Q: What chemical problem does this site pose for a binder?

A: The target is an LTXXQ motif family protein from Flavobacteriaceae, possibly just one domain of it. The site mixes oily side chains with charged ones, many of them acidic, across helices and loops. Covering oily groups is favorable, but taking water away from a charge is costly unless something replaces it. The structures and binding outcomes here are all predictions, with no measured affinities behind them.

Q: We start from a 63-residue minibinder with two helices.

Target: MSVRIFYTIGLLLLISVSQSHAQNKSDEQIQRERLEKKFIEDHNDRILEFIKLLNADDFQKEIIKQKIQSYYQEKKAIQTADLKYFEKEEQLKSLDINHFADIKDIVSEDTMNAIKNFTQNNNSEIKKQKKKRNKKSN

Starting binder: MKKLKKVLKILSLLGKYFIKFIPEIIQEALKKGKKKKKIKKKVKKAKKSFLKIEKRLLKKYLK

In silico complex, binder last:
Amino acid sequence: MSVRIFYTIGLLLLISVSQSHAQNKSDEQIQRERLEKKFIEDHNDRILEFIKLLNADDFQKEIIKQKIQSYYQEKKAIQTADLKYFEKEEQLKSLDINHFADIKDIVSEDTMNAIKNFTQNNNSEIKKQKKKRNKKSN
Amino acid sequence: MKKLKKVLKILSLLGKYFIKFIPEIIQEALKKGKKKKKIKKKVKKAKKSFLKIEKRLLKKYLK
């Protein structure tokens, strides 16, 4: 009964929301909620620290912040979608190519490269980016 | 001109971000009790950035 497996997975997701009978939070549930909240805050702090270090003005930084936040929202939507693994991978590639394209002419090339490295986590390529010149805008 | 159409499309996008950004500056400053002079300074800086980007786009695409 492969349909039962999908019901079990869906029910597990709903159980985390509808544990109404055990609304008395144990110390373990309180600790888990604190860790989850801390994880979200750390992610947001990581974005803000990245933005702070950019060589861009405050107007550009706000645009970049909104683009990065929407990037992660769309990425999460794709990852949690009811799609086959190959379809998710294809949509994630399309997101990486297209999401930041609209700001290409609004920010500098160096800033665009920094955004791509931050959001797409290309660690070995980051070390080998010395071929890309560190051009300062005039 | 085809280049002019591209520049206008990018400027339209830039304008959308600018229109969203100005109210957020004002609301944040009012929430923090900041003086009117500091709010005007932030808005003026955002306008300078917009005009700087506009000038750069015109130079790049309408040489």
């Amino acid at each position: 009964m492969s349909v039962r497996i999908f019901y079990t997975i869906g029910l597990l997701l709903l159980i985390s929301v509808s544990q109404s009978h055990a609304q008395n939070k144990s110390d373990e549930q309180i600790q888990r909620e604190r860790l989850e909240k801390k994880f979200i805050e750390d992610h947001n702090d990581r974005i803000l620290e990245f933005i702070k270090l950019l060589n861009a003005d405050d107007f550009q930084k706000e645009i970049i912040k909104q683009k990065i936040q929407s990037y992660y929202q769309e990425k999460k939507a794709i990852q949690t979608a009811d799609l086959k693994y190959f379809e998710k991978e294809e949509q994630l590639k399309s997101l990486d190519i297209n999401h930041f394209a609209d700001i290409k002419d609004i920010v500098s090339e160096d800033t665009m490269n920094a955004i791509k490295n931050f959001t797409q986590n290309n660690n070995s390529e980051i070390k080998k980016q010395k071929k890309k010149r560190n051009k300062k805008s005039n | 001109m085809k280049k002019l159409k591209k520049v206008l499309k990018i400027l339209s996008l830039l304008g959308k971000y600018f229109i969203k950004f100005i109210p957020e500056i004002i609301q944040e400053a009012l929430k923090k009790g900041k003086k009117k002079k500091k709010i005007k300074k932030k808005v003026k800086k955002a306008k300078k950035s917009f005009l700087k980007i506009e000038k750069r786009l015109l130079k790049k695409y309408l040489k």

What happens with F21Y, in the binder's first helix?

A: The starting design has no reliable pose, so Phe21 has no contacts to describe. The variant scores above it and becomes the baseline. Tyr21 rests against the target's Phe59 and Glu62. A ring tipped with a hydroxyl plausibly suits this border between oily and charged surface.

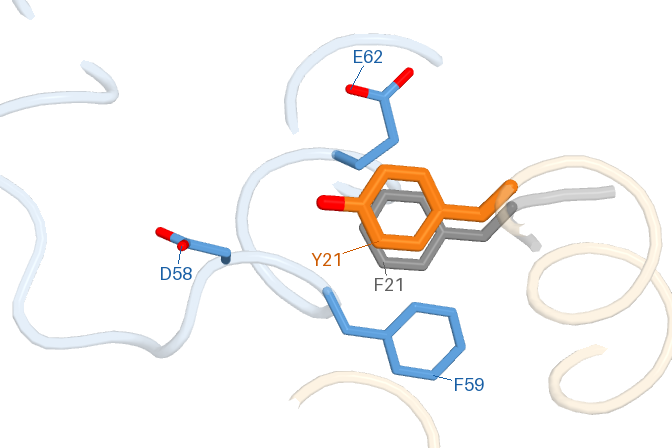
F21Y beside the target's Asp58, Phe59 and Glu62, with the old side chain in gray, the new one in orange and target residues in blue. Here and below, any dashes link polar atoms that lie close in one sampled model; the description keeps to bonds found in a majority of the models.

Q: Lys60, in the second helix, forms a salt bridge with the target's Asp105. How does K60E fare?

A: It is a poorer predicted binder than the baseline, and Lys60 stays. The variant has no dependable placement on the target. Reversing the charge probably turns attraction to Asp105 into repulsion.

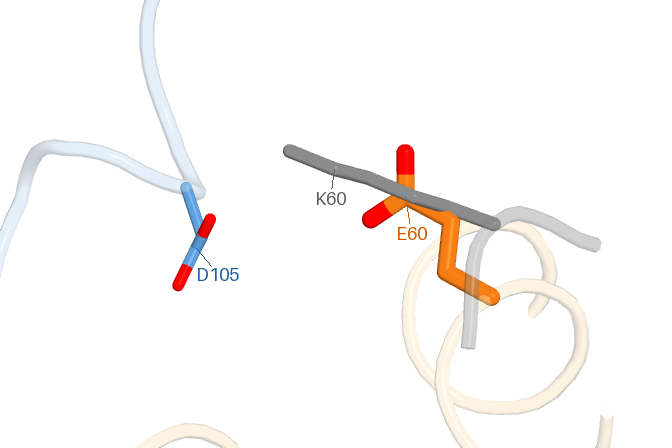
K60E with the target's Asp105.

Q: Tyr17, in the first helix, lies against the target's Phe59, Ile63 and Gln66. What about Y17F?

A: This variant scores far below the baseline and is dropped. Its pose is uncertain, so contacts cannot explain the loss. Only a hydroxyl is removed, which suggests that this particular baseline is sensitive to small changes.

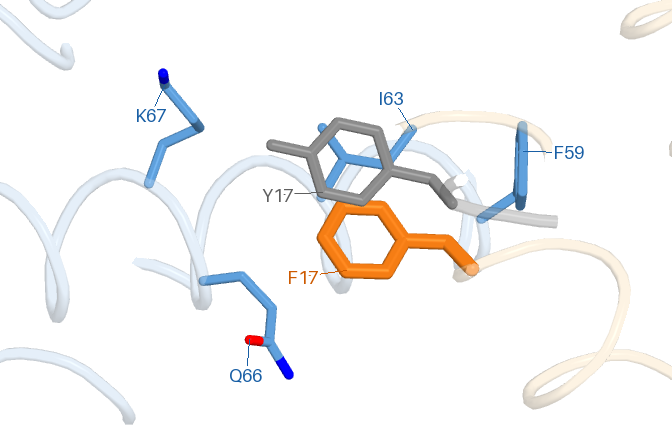
Y17F with the target's Phe59, Ile63, Gln66 and Lys67.

Q: Y21N and R56L come together. Tyr21 touches the target's Phe59 and Glu62, while Arg56, in the second helix, hydrogen-bonds to the backbone of its Ile106. What is the result?

A: The pair makes a much poorer predicted binder, so neither mutation is kept. No clear binding arrangement emerges. Asparagine lacks the ring's broad face, and leucine's side chain cannot donate a hydrogen bond. Either loss could be responsible.

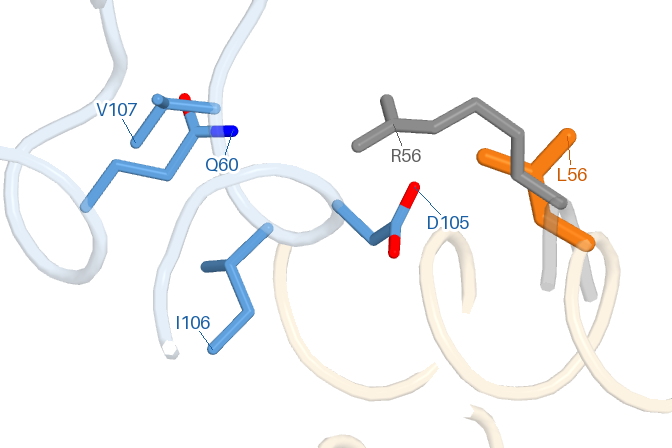
R56L, with the variant laid onto the earlier design's pose, near the target's Gln60, Asp105, Ile106 and Val107.

Q: Suppose Y17F is paired with I10A. Ile10, in the first helix, sits against the target's Asp105 and Ile106, and Tyr17 against its Phe59, Ile63 and Gln66.

A: The variant scores below the baseline, which stands. Again the pose is unreliable. Alanine would cover less of the target than isoleucine, but Y17F alone already scores far below the baseline, so the loss cannot be pinned on I10A.

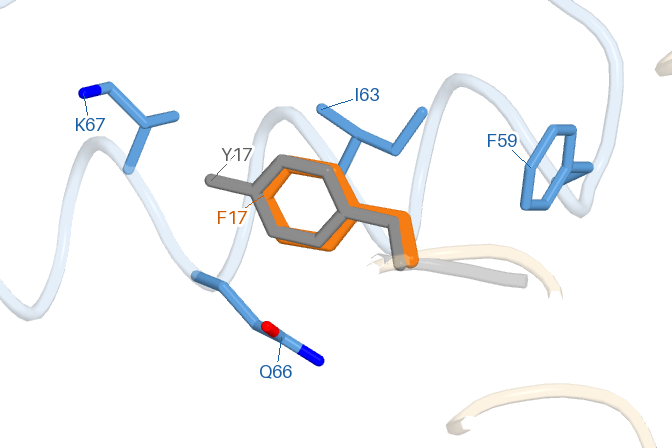
Y17F, from the variant that also carries I10A, with the target's Phe59, Ile63, Gln66 and Lys67.

Q: What about Y17F with E24F and K52R? Tyr17 has those same three neighbors. Glu24, in the first helix, sits near the like charge of the target's Glu62, and Lys52, in the second, makes no lasting contact.

A: This is a better predicted binder, and all three mutations enter the baseline. Phe17 keeps the target's Phe59, Ile63 and Gln66 and also reaches Lys67. Phe24 lies against Glu62, and Arg52 forms a salt bridge with Asp57. Removing a repulsion and adding a charge pair are both plausible gains, though neither is tested alone. The effect of Y17F appears to depend on the mutations around it.

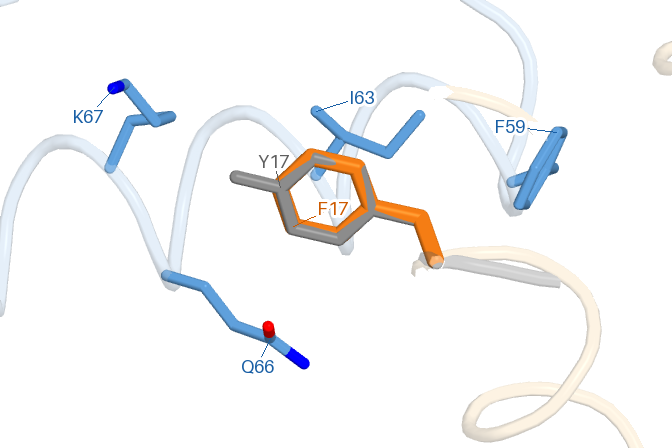
Y17F, from the variant that also carries E24F and K52R, with the target's Phe59, Ile63, Gln66 and Lys67.

Q: Ala46, in the second helix, only grazes the target's Phe59. What does A46K do?

A: It scores far below the baseline, and alanine is retained. The variant finds no convincing pose. Despite the acidic residues nearby, a long, charged side chain may crowd the approach to Phe59.

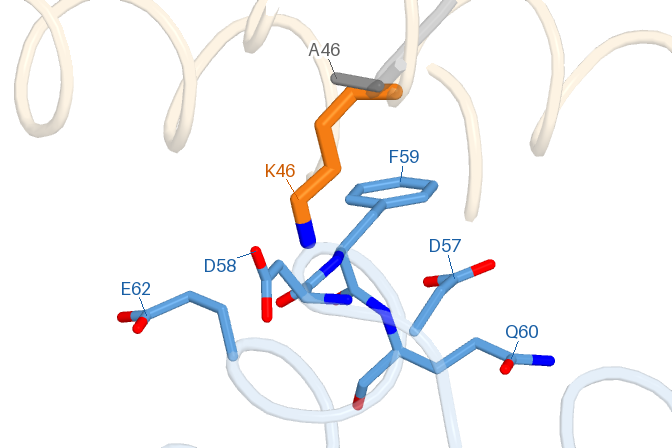
A46K, with the variant laid onto the earlier design's pose, near the target's Asp57, Asp58, Phe59, Gln60 and Glu62.

Q: Leu13, in the first helix, nestles against the target's Asp102 and Ile106. And L13E?

A: The result is a much poorer predicted binder, which is set aside. Glu13 holds no stable contact, and the binder's Phe17 loses touch with the target's Lys67. A carboxylate is probably repelled by Asp102 and offers little to oily Ile106.

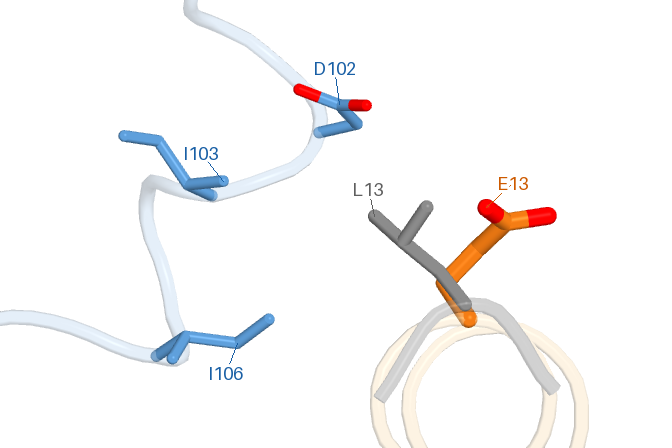
L13E with the target's Asp102, Ile103 and Ile106.

Q: How about L13I, replacing that same leucine against Asp102 and Ile106?

A: It scores below the baseline, so Leu13 remains. Ile13 still touches the target's Asp102 but no longer Ile106. Isoleucine is just as oily, but it branches closer to the backbone, so shape seems to matter here too.

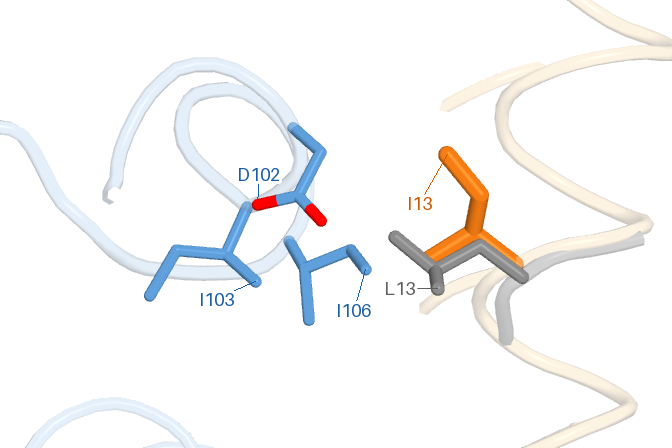
L13I with the target's Asp102, Ile103 and Ile106.

Q: Tyr21 leans on the target's Phe59 and Glu62. What comes of Y21Q?

A: The variant falls far below the baseline, and tyrosine stays. It has no trustworthy pose. Glutamine offers polarity without a ring, and the original phenylalanine offered a ring without polarity. Tyrosine does better than each, which suggests that the position benefits from both.

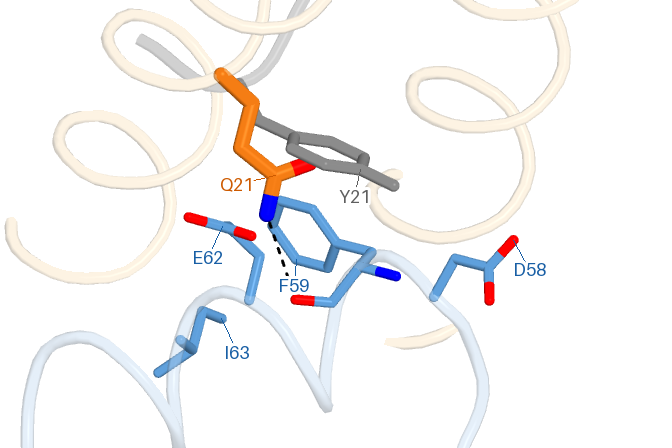
Y21Q with the target's Asp58, Phe59, Glu62 and Ile63.

Q: Take L13P, F17L and F24I together. Leu13 touches the target's Asp102 and Ile106, Phe17 its Phe59, Ile63, Gln66 and Lys67, and Phe24 its Glu62.

A: That combination is a far poorer predicted binder, and none of it carries forward. No reliable pose remains. Proline lacks the backbone hydrogen that a helix needs, so it is a natural suspect, but two rings also disappear and the effects cannot be separated.

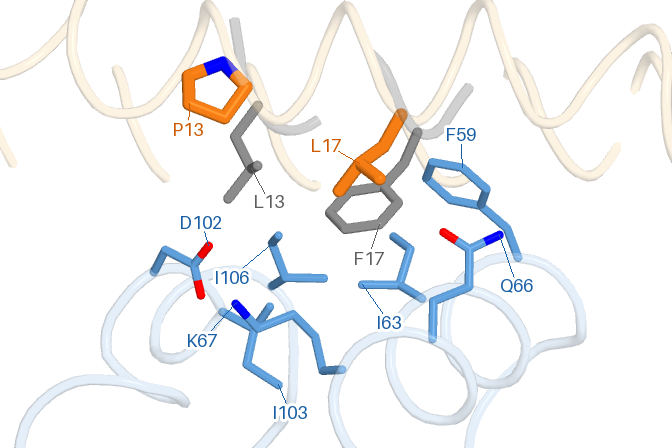
F17L and L13P with the target's Phe59, Ile63, Gln66, Lys67, Asp102, Ile103 and Ile106.

Q: Lys6, early in the first helix, just brushes the target's Asp105. What follows from K6P?

A: It scores far below the baseline and is discarded. Its placement on the target is uncertain. So light a contact hardly accounts for the drop, and proline more likely disturbs the helix that carries the binder's Ile10 and Leu13.

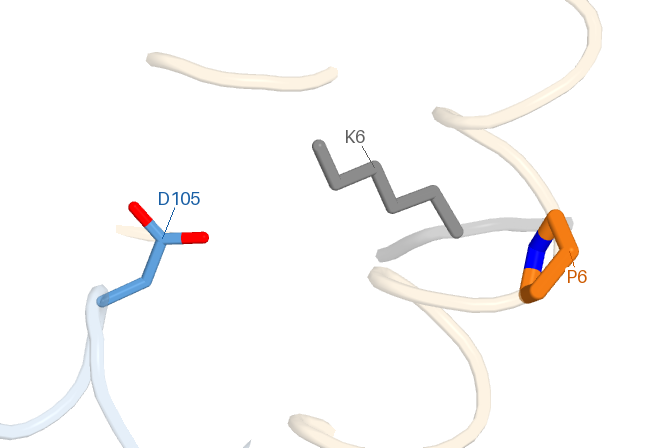
K6P, with the variant laid onto the earlier design's pose, near the target's Asp105.

Q: Gly15, also in the first helix, has no regular contact with the target. How does G15Y compare?

A: It is a better predicted binder and becomes the baseline. Tyr15 has no regular contact either, so the interface does not explain the gain. Glycine is flexible and favors helices poorly, and replacing it may steady this one.

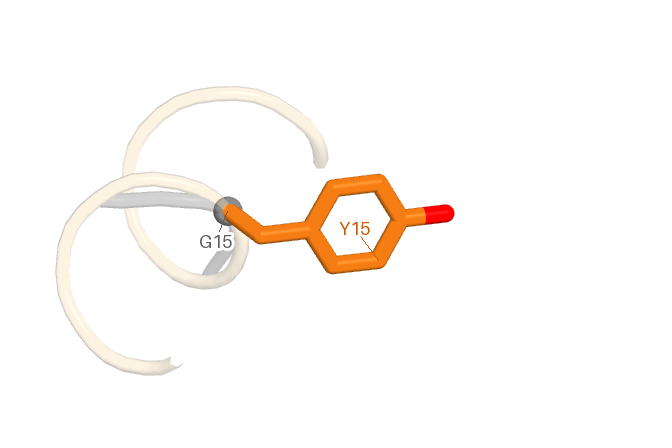
G15Y, with no target residue close enough to be drawn.

Q: Phe18, in the first helix, meets the target's Phe59, and Leu57, in the second, meets its Asp105. What happens with F18Y and L57I?

A: Together they score above the baseline, and both are adopted. Tyr18 still meets Phe59, and Ile57 still meets Asp105. With the same partners, the gain has no evident cause. A subtly better fit is possible, but neither mutation can be credited alone.

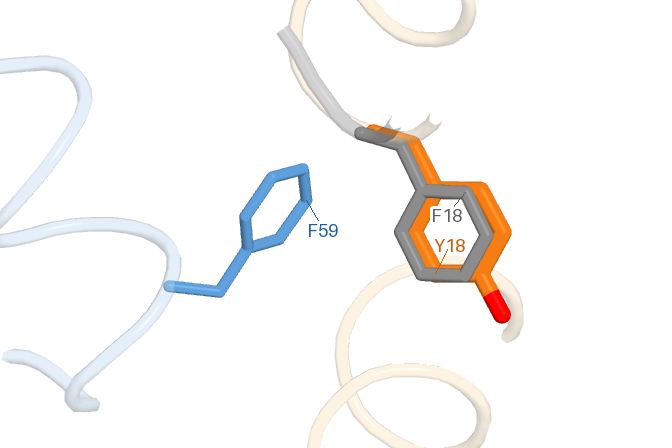
F18Y with the target's Phe59.

Q: Phe24 rests on the target's Glu62. What does F24L change?

A: The variant scores about level with the baseline, so Phe24 stays. Leu24 also rests on Glu62, and the binder's Phe17 regains a contact with the target's Lys67 that the current baseline lacks. A ring seems unnecessary at position 24, where another sizeable uncharged side chain serves.

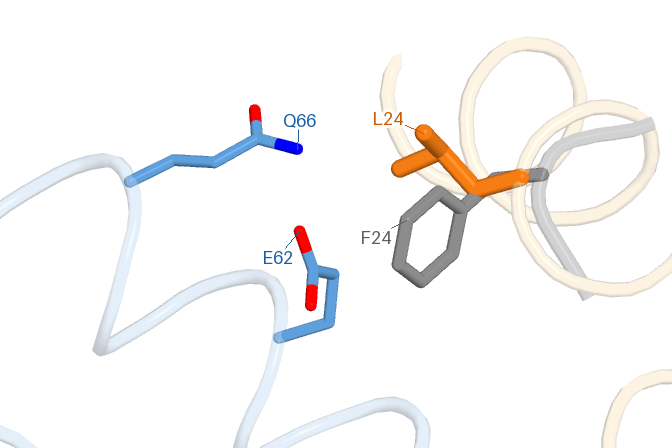
F24L with the target's Glu62 and Gln66.

Q: Phe50, in the second helix, sits against the target's Phe59. And F50Y?

A: Predicted binding is essentially unchanged, and the baseline holds. Tyr50 keeps the contact with Phe59. The ring presumably does the work, with the hydroxyl adding little.

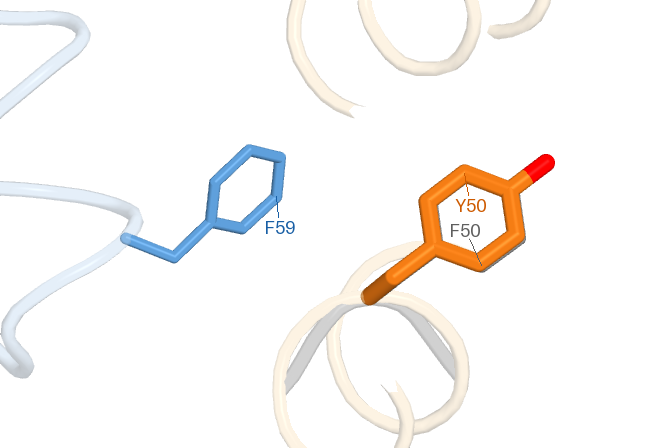
F50Y with the target's Phe59.

Q: What if K36E and K37A accompany F50Y? Both lysines are in the second helix and have no consistent target contact, while Phe50 touches Phe59.

A: This is neither a better nor a poorer predicted binder, and it is not adopted. Glu36 and Ala37 stay clear of the target, Tyr50 touches Phe59, and the binder's Phe17 again picks up the target's Lys67. That extra contact seems to count for little, as does the charge lost away from the interface.

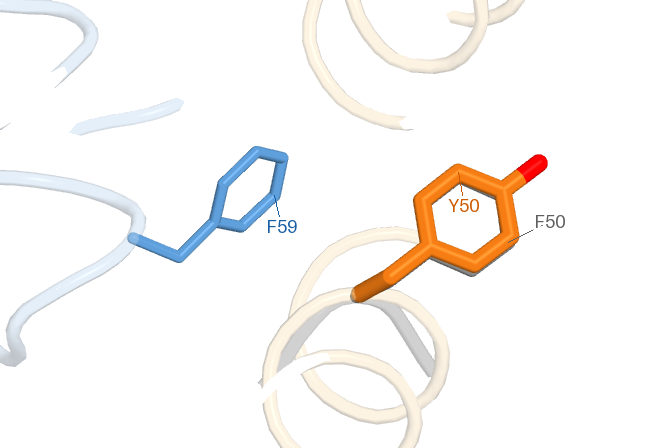
F50Y, from the variant that also carries K36E and K37A, with the target's Phe59.

Q: Lys41, in the second helix, has no settled partner on the target. How does K41R do?

A: It scores much the same as the baseline, and lysine is kept. Arg41 finds no partner either. Exchanging one positive side chain for another probably matters little outside the interface.

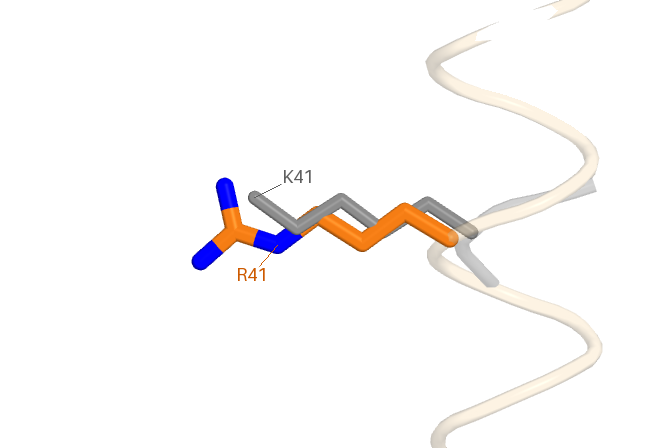
K41R, with no target residue close enough to be drawn.

Q: Consider K35S with K36E. Lys35 is in the binder's loop and Lys36 in its second helix, and neither keeps in contact with the target.

A: The variant is on a par with the baseline, which remains in place. Ser35 and Glu36 make no lasting contacts. This region appears to tolerate changes in charge.

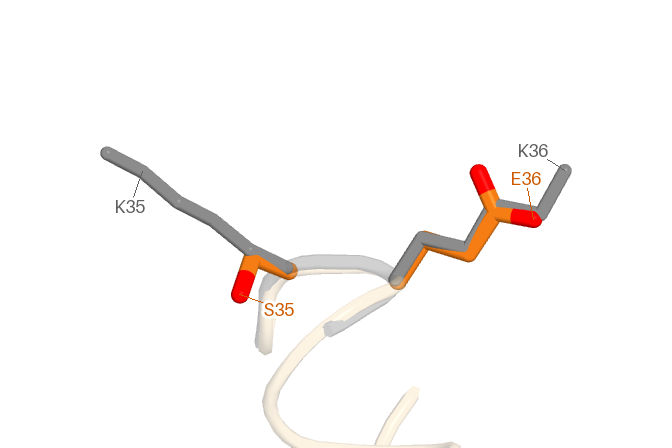
K35S and K36E, with no target residue close enough to be drawn.

Q: Which design comes out best overall?

A: It is the baseline reached with F18Y and L57I, which also carries G15Y, Y17F, F21Y, E24F and K52R. It is a far better predicted binder than the start, and its modelled interface is well defined.

Final binder: MKKLKKVLKILSLLYKFYIKYIPFIIQEALKKGKKKKKIKKKVKKAKKSFLRIEKRILKKYLK

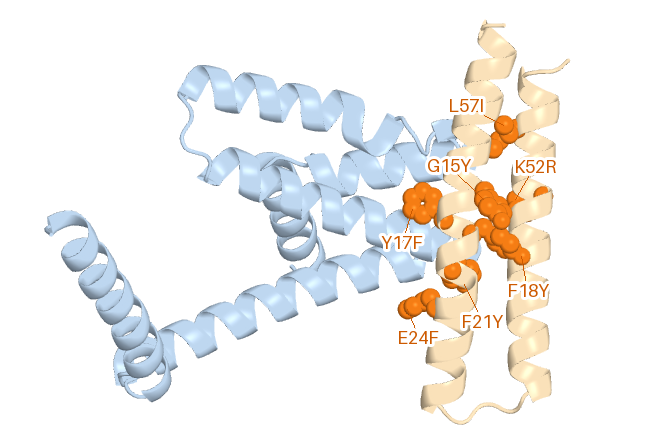
The whole final complex, with the target in pale blue, the binder in pale orange and side chains that differ from the start as orange spheres.

Q: What does this target want from a binder?

A: The predictions favor an oily, largely aromatic cluster around the target's Phe59, supplied by the binder's Leu14, Phe17, Tyr18, Tyr21, Phe50 and Ile53. Phe17 also reaches the target's Ile63, while Leu13, Leu14 and Ile53 cover its Ile106. Tyrosine is preferred at position 21 and leucine at 13. Position 50 accepts phenylalanine or tyrosine, and position 24, beside the target's Glu62, accepts phenylalanine or leucine.

Around that cluster, they favor positive charges and hydrogen-bonding side chains. The binder's Arg52 and Ser49 engage the target's Asp57, and Arg56 bonds to the backbone of its Ile106. Lys60 and Tyr61 engage the target's Asp105, with Ile10 and Ile57 resting against it. Several of these positions are never varied alone, so their roles are inferred from the modelled structure.

The predictions disfavor acidic side chains facing the target's acids, as at binder positions 13 and 60, along with lysine in place of small Ala46 and proline in the first helix. They also prefer tyrosine to glycine at position 15, even without a target contact. The changes tried at positions 35 to 37 and 41 make little difference.